# Fitting a nanobody to an aromatic ring hydroxylase

This site on an aromatic ring hydroxylase from Archangiaceae poses a mixed chemical problem. Greasy valines, leucines and a phenylalanine lie among arginines, aspartates and exposed loop backbone. A binder has to cover the nonpolar surface without burying polar groups that then lack a partner.

The target, possibly one domain of the enzyme: MSVRESIADLVARYAWAYDTRDWDALIACFTPDASLTLRVTGGDLVGPFRGHAEIMRLMRDSAAAQDDRRRHVCTNLVVDLSGPGAATARSYLTLISVRDGRLDVLSTGTYTDEVVQAGESWRLRSRHIELDLPSDGRRPR

The starting nanobody: QVQLVESGGGLVQAGGSLRLSCAASGSTSNAIFEGWYRQAPGKQRELVAAIFAGGTTYYADSVKGRFTLSRDNAKNTVYLQMNSLKPEDTAVYYCNVVSRGNYWGQGTQVTVSS

Backbone model:
Amino acid sequence: MSVRESIADLVARYAWAYDTRDWDALIACFTPDASLTLRVTGGDLVGPFRGHAEIMRLMRDSAAAQDDRRRHVCTNLVVDLSGPGAATARSYLTLISVRDGRLDVLSTGTYTDEVVQAGESWRLRSRHIELDLPSDGRRPR
Amino acid sequence: QVQLVESGGGLVQAGGSLRLSCAASGSTSNAIFEGWYRQAPGKQRELVAAIFAGGTTYYADSVKGRFTLSRDNAKNTVYLQMNSLKPEDTAVYYCNVVSRGNYWGQGTQVTVSS
Repeated sequence: MSVRESIADLVARYAWAYDTRDWDALIACFTPDASLTLRVTGGDLVGPFRGHAEIMRLMRDSAAAQDDRRRHVCTNLVVDLSGPGAATARSYLTLISVRDGRLDVLSTGTYTDEVVQAGESWRLRSRHIELDLPSDGRRPR
Repeated sequence: QVQLVESGGGLVQAGGSLRLSCAASGSTSNAIFEGWYRQAPGKQRELVAAIFAGGTTYYADSVKGRFTLSRDNAKNTVYLQMNSLKPEDTAVYYCNVVSRGNYWGQGTQVTVSS
């Protein structure tokens, strides 16, 4: 399996793990020192959430509060190698939701990932999530 | 469409307490993130505290242990309890809700005198 194929699999495994609430699989996607950040385009950075404990608390609590079926659809993967066992991966996110028989696109966005090789596998050292959401125009000056 | 109104700011002596409120008009169900930012004169805006869906909270290191974020779902209101206030906490505090859109309040001034 090529490096690109392995990183594509990592990105897919993350989405599958969250959507199916497979928390063992999700934590395995991250290095122990990983970080996660979020921004709504035009807004300010949220986070970082650092390490397995903070990241997994966010993921478990968020999923428990969600009463819909979600699909994190990741496409348009670009992998840029940055050194032995290191790369940046960028991909598009389309977040789809089904609730009460209604299908909606909740958001679009991008992932910008720093990925590192751990033995035969690759893991997220960092994930930045950029979400495309409308703004009310009242952003503080 | 969501509109946010902050209240509870004011002038307080160092060591004192204030409770900020952010009341939302409109639905905030399925919010990704609700929280408070602050901006002191001449400084960049910084995230102070946030609550995510399901109750996970985040606090900036500078306020951890002194500030407590909570939510009253029945009133559609987020509270920031600020204890042991310091002059460095002086800023305009802004409520922010990220859900189907990115919504901001107008801000409330907090001034901590020495």

All structures and outcomes here are computed predictions, unconfirmed by experiment. Numbering runs sequentially along each chain, without an antibody scheme. Each design alters the working design, the best one so far, and the changes fall in the nanobody's binding loops, CDR1, CDR2 and CDR3.

## CDR2 and CDR1 beside polar groups

What does Y58H do in CDR2?

Result: The design ranks better. Tyrosine rests against target G47 and F49, and histidine keeps those contacts while adding a hydrogen bond to the G47 backbone. That bond plausibly explains the gain, even though backbone bonds from binder A53 to target S62 and binder W104 to target D136 disappear. Y58H joins the working design.

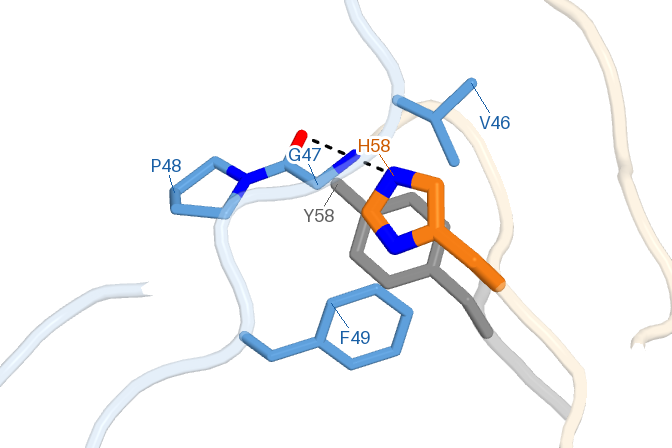
Y58H beside target G47 and F49, with the old side chain gray, the new one orange and target residues blue. In every panel, a dashed line is a polar contact in that particular model; the text goes by what most predictions agree on, which may be fewer bonds.

How does S29D fare in CDR1?

Result: Computed binding goes up. Serine has no lasting contact with the target, whereas aspartate forms a salt bridge with target R99. Neighboring binder N30 also settles against target L106. Pairing opposite charges is the likely benefit, and S29D is kept.

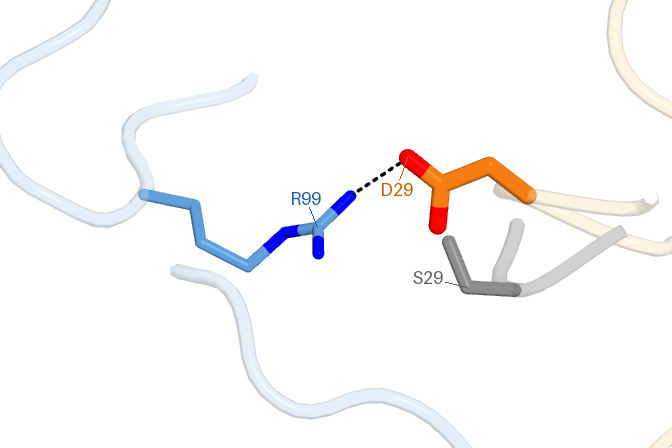
S29D beside target R99.

## The loops around the hydrophobic surface

What happens with G55Y in CDR2 and N102Y in CDR3?

Result: The design ranks far worse, with no reliable predicted placement on the target. In the working design, G55 grazes target D61, while binder N102 lies against target V40 and makes a backbone hydrogen bond with P134. Either site may lack room for a ring, but the two effects cannot be separated.

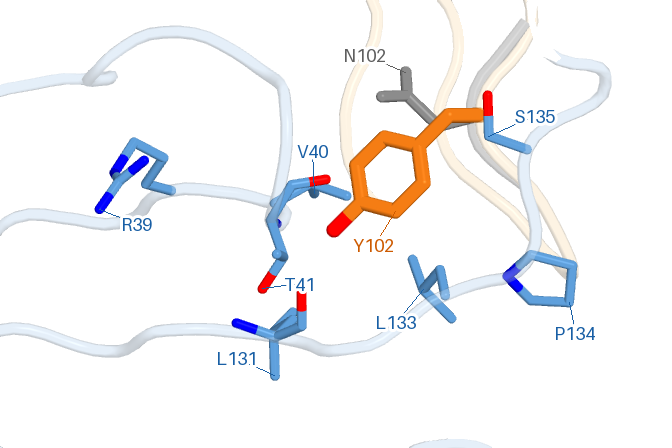
N102Y, overlaid on the earlier pose, near target V40 and P134.

What about N30Y in CDR1 with A50N and F52Y in CDR2?

Result: This is a far poorer predicted binder, and its pose is uncertain. Beforehand, binder N30 touches target L106, binder A50 brushes target V46, and binder F52 nestles among target L38, V46, F49 and L58. Adding an amide and a hydroxyl near that greasy patch could be costly, though N30Y may also contribute.

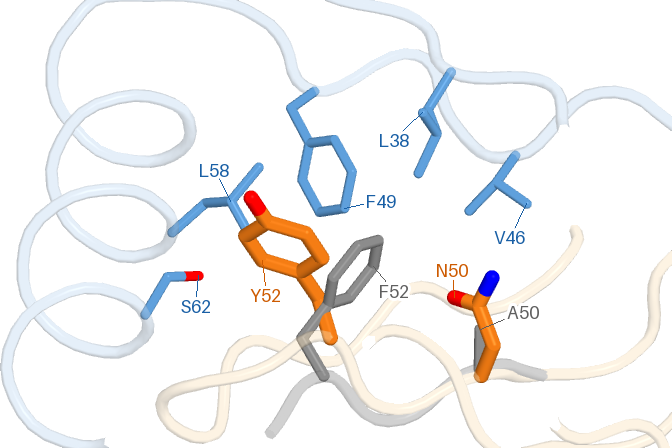
F52Y and A50N, overlaid on the earlier pose, near target L38, V46, F49 and L58.

How does the interface respond to F33Y in CDR1?

Result: The ranking is about the same. Phenylalanine contacts target L38, V40 and V46. Tyrosine keeps L38 and V46 but loses V40, while binder W104 regains its backbone bond to target D136. The extra hydroxyl seems tolerated without offering an advantage, so F33 stays.

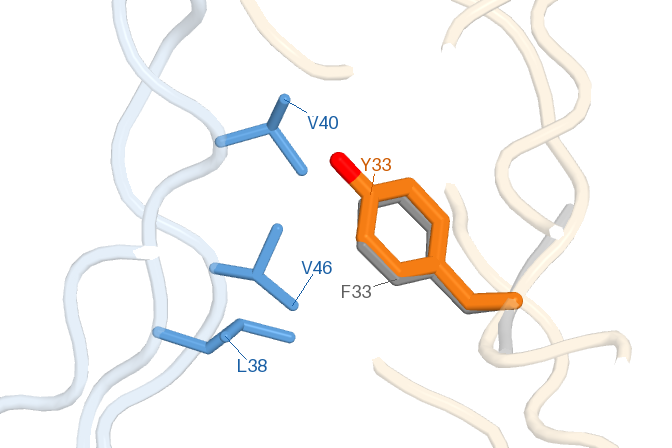
F33Y beside target L38, V40 and V46.

What does G101R do in CDR3?

Result: Computed binding goes down. Glycine only skims target L133 and P134, whereas arginine leans on P134, and binder N102 and W104 gain backbone bonds to target D136. These added contacts do not explain the decline. G101 stays.

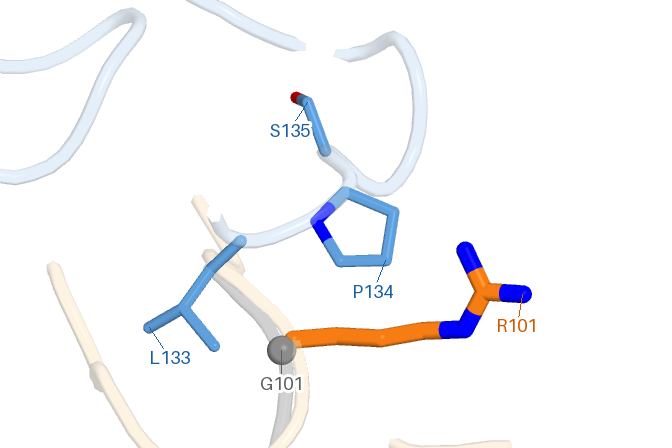
G101R beside target L133, P134 and S135.

What follows from combining N30E and F33I in CDR1 with H58T in CDR2?

Result: The design ranks far worse and has no dependable pose. The changes replace the binder's asparagine against target L106, its phenyl ring over target L38, V40 and V46, and its histidine bonded to target G47. The shorter isoleucine and threonine may fail to reach those partners, but no single change can be blamed.

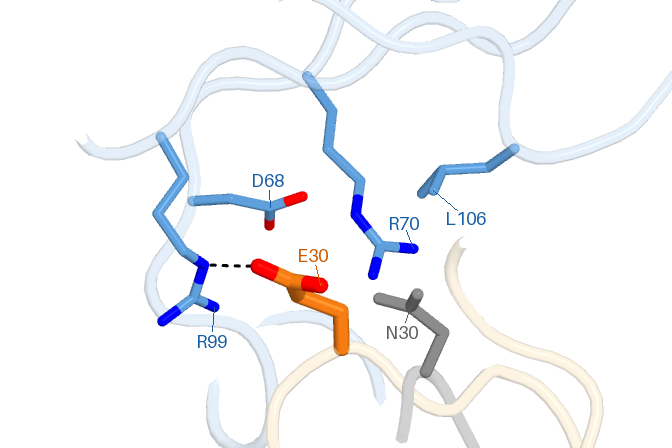
N30E near target D68, R70, R99 and L106.

## The target helix and the loop near its tail

How do T56S in CDR2 and N102S in CDR3 fare together?

Result: Computed binding drops sharply, leaving the placement unclear. Binder T56 normally sits on a target helix, hydrogen bonding to D61 and the R57 backbone while touching L58. Serine retains the hydroxyl but lacks the methyl group, which may loosen that fit. The loss of binder N102, which rests on target V40, complicates the reading.

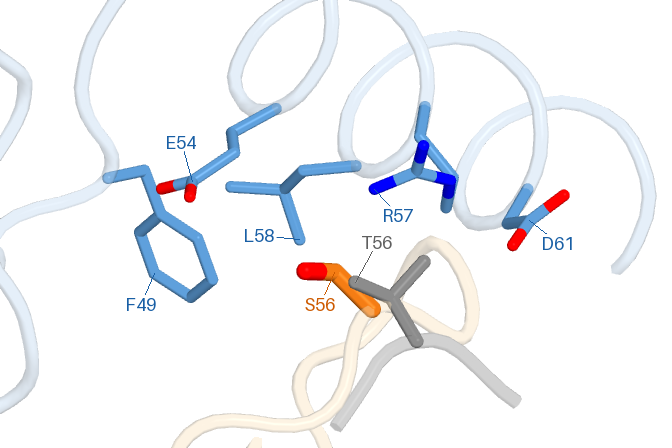
T56S, overlaid on the earlier pose, near target R57, L58 and D61.

What does N102G do on its own?

Result: It makes a far poorer predicted binder. Glycine preserves the backbone bond to target P134 but gives up the contact with V40. Elsewhere, binder N30, F33 and F52 lose touch with target L106, V40 and L38, respectively. A more flexible CDR3 may unsettle the other loops, suggesting that even a residue bonded through its backbone can need a side chain.

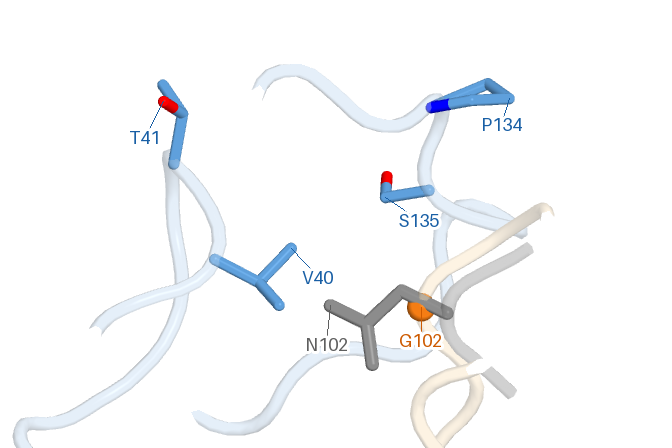
N102G beside target V40 and P134.

What happens with T56H in CDR2?

Result: The design ranks far worse, and no trustworthy pose emerges. Histidine can form hydrogen bonds, but its ring probably cannot reproduce the way threonine's compact side chain meets target R57, L58 and D61.

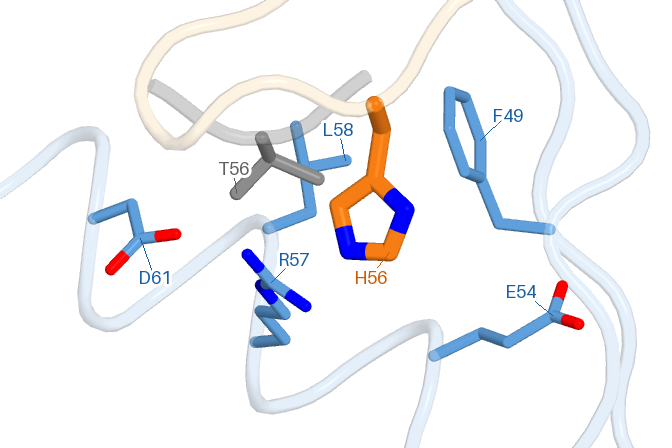
T56H near target R57, L58 and D61.

And what about T56I?

Result: Computed binding again falls steeply, without a credible pose. Isoleucine is branched like threonine but is larger and has no hydroxyl for target D61 or the R57 backbone. Taken together, the substitutions suggest that this spot favors small size, hydrogen bonding and a little nonpolar surface all at once. T56 stays.

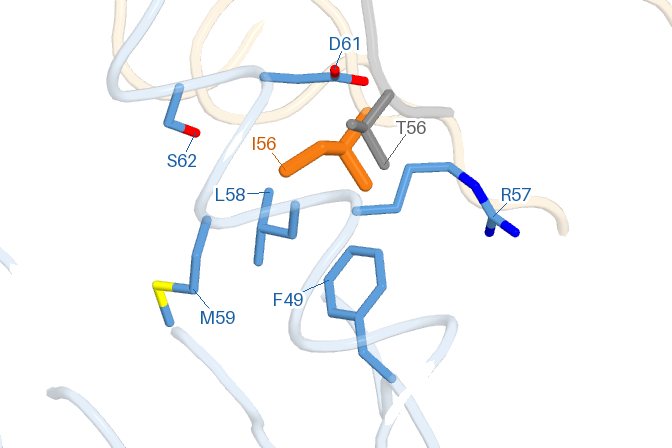
T56I, overlaid on the earlier pose, near target R57, L58 and D61.

## Side chains and backbone across the three loops

What comes of A31L in CDR1, H58N in CDR2 and S99A in CDR3?

Result: This is a better predicted binder. Like histidine, binder N58 lies against target G47 and F49 and bonds to the G47 backbone, but it also bonds to the P48 backbone. Binder position 31 has no stable contact before or after, position 99 still only grazes target L133, and binder F33 loses target V40. The new hydrogen bond is a possible explanation, although the other changes could help by shaping their loops. All three are carried forward.

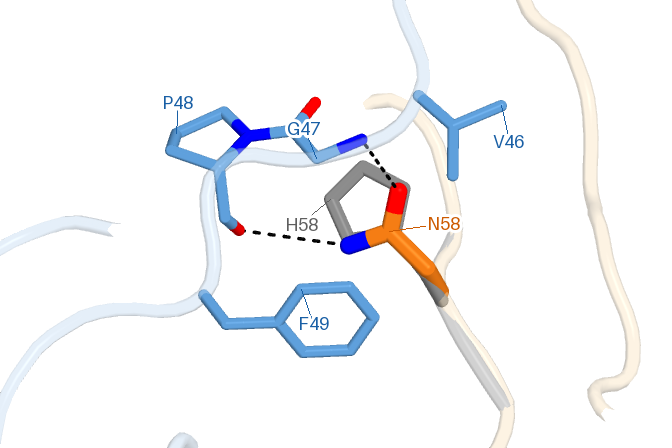
H58N beside target G47, P48 and F49.

How does I32K fare in CDR1?

Result: It ranks far worse, with no reliable placement. Isoleucine makes only glancing contact with target L38, L131 and L133, but these neighbors are all hydrophobic. Lysine may bring an unpaired charge among them or disturb the loop's own packing. A lightly contacting position is not necessarily free to vary.

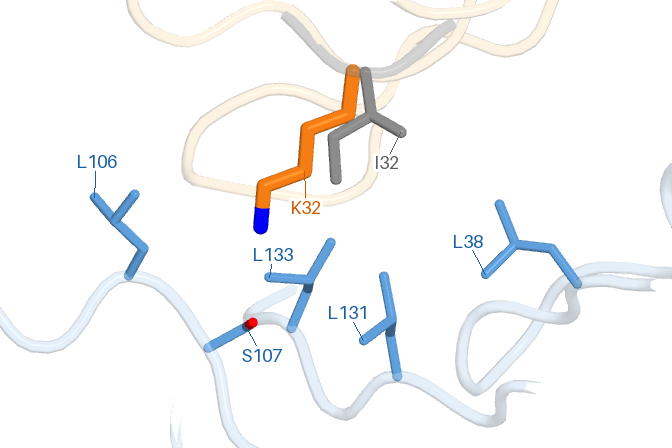
I32K, overlaid on the earlier pose, near target L38, L131 and L133.

What happens when N30W in CDR1 accompanies N102S in CDR3?

Result: Computed binding goes up. Where binder N30 touches target L106, tryptophan spreads across D68, R99 and L106, a plausible use of its broad ring. Binder S102 loses the contact with target V40 but keeps the backbone bond to P134 and adds one to D136. The backbone bond between binder W104 and target D136 also returns.

Both changes enter the working design, with the credit unresolved. Since N102S also appears in the much poorer design with T56S, a combination's outcome is no verdict on each of its parts.

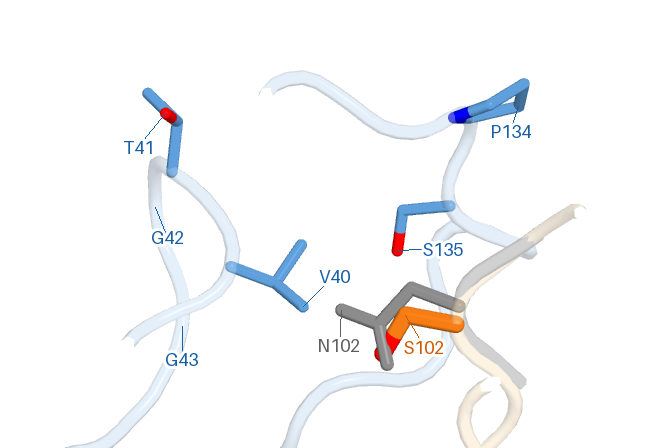
N102S beside target V40, P134 and S135.

What do F33H in CDR1 and N58D in CDR2 do together?

Result: The design is a far poorer predicted binder with an uncertain pose. Histidine puts a more polar ring where binder F33 covers target L38 and V46. Aspartate resembles asparagine in shape but cannot donate hydrogen bonds to the backbone carbonyls of target G47 and P48. Either mismatch could account for the loss.

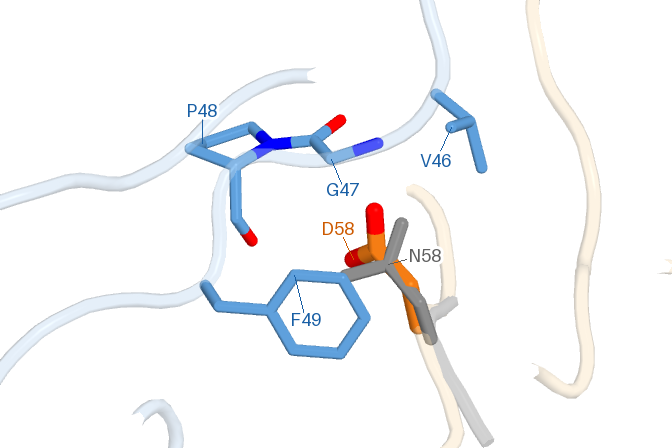
N58D, overlaid on the earlier pose, near target G47, P48 and F49.

What about D29G in CDR1 with G54T in CDR2?

Result: The design ranks far worse and cannot be placed with confidence. D29G removes the carboxylate that pairs with target R99. G54T adds a branched side chain where glycine just brushes target D61 and A65, which could crowd the helix or strain the binder's turn. Their separate effects are unknown.

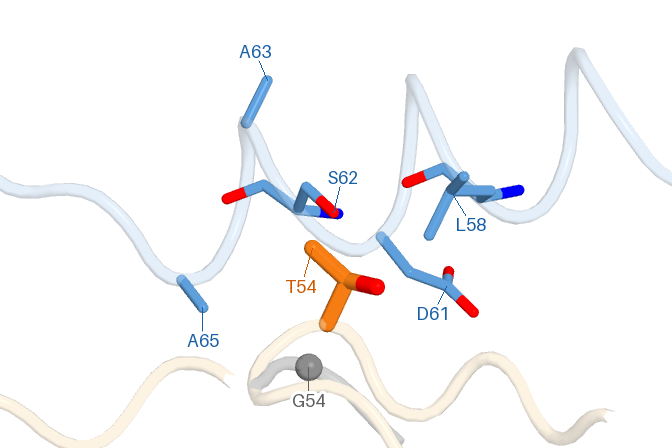
G54T, overlaid on the earlier pose, near target D61, S62 and A65.

How do W30A, N58F and G101Y, one in each loop, fare together?

Result: Computed binding goes down by a wide margin. Binder A30 retains target L106 but loses D68 and R99. Binder F58 covers target V46, G47 and F49 without asparagine's hydrogen bonds, and binder Y101 rests on target P134, which glycine only skims. Binder L47 gains a backbone bond to target D44, and binder R100 a salt bridge to target D104. The lost ring contacts and hydrogen bonds may outweigh these additions, but none of the changes is isolated, and none is kept.

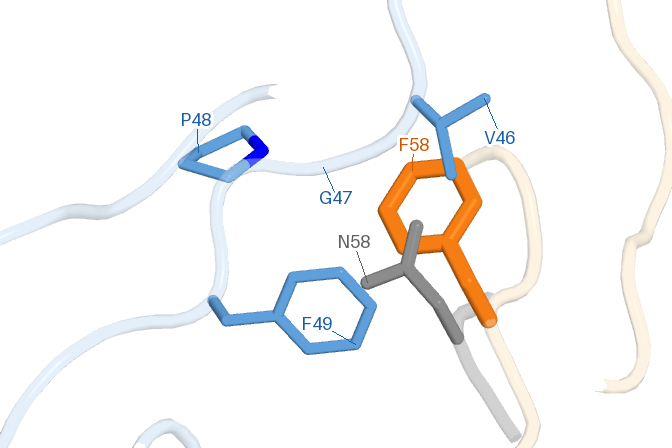
N58F beside target V46, G47, P48 and F49.

## The whole interface

The best design carries S29D, N30W, A31L, Y58N, S99A and N102S. It ranks far better than the start, and its interface is predicted with confidence.

Its sequence: QVQLVESGGGLVQAGGSLRLSCAASGSTDWLIFEGWYRQAPGKQRELVAAIFAGGTTNYADSVKGRFTLSRDNAKNTVYLQMNSLKPEDTAVYYCNVVARGSYWGQGTQVTVSS

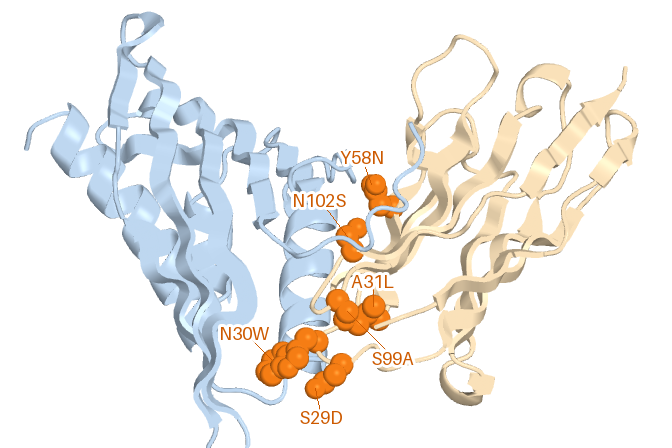
The final complex, with the target pale blue, the binder pale orange and side chains that differ from the start as orange spheres.

The predictions favor a hydrophobic center surrounded by well-matched polar groups. Binder F33, L47, F52 and V98 cover the patch formed by target L38, V40, V46, F49 and L58, with tyrosine also tolerated at position 33. The unchanged framework contributes too: binder R45 pairs with target D44, and binder W104 lies along target R138, R139 and P140.

Around that center, the predictions favor aspartate at binder position 29 for target R99, threonine at 56 for the helix, and a hydrogen bond donor such as histidine or asparagine at 58 for the backbone around target G47. Tryptophan at binder position 30 and serine at 102 are supported as a pair, offering a broad ring over target L106 and a small residue along the backbone of P134 and D136.

The clearest things to avoid in the binder are lysine at 32, histidine or isoleucine at 56, arginine at 101 and glycine at 102. Combined changes also caution, less directly, against giving up the hydrogen bonds at 58 or the large hydrophobic ring at 33.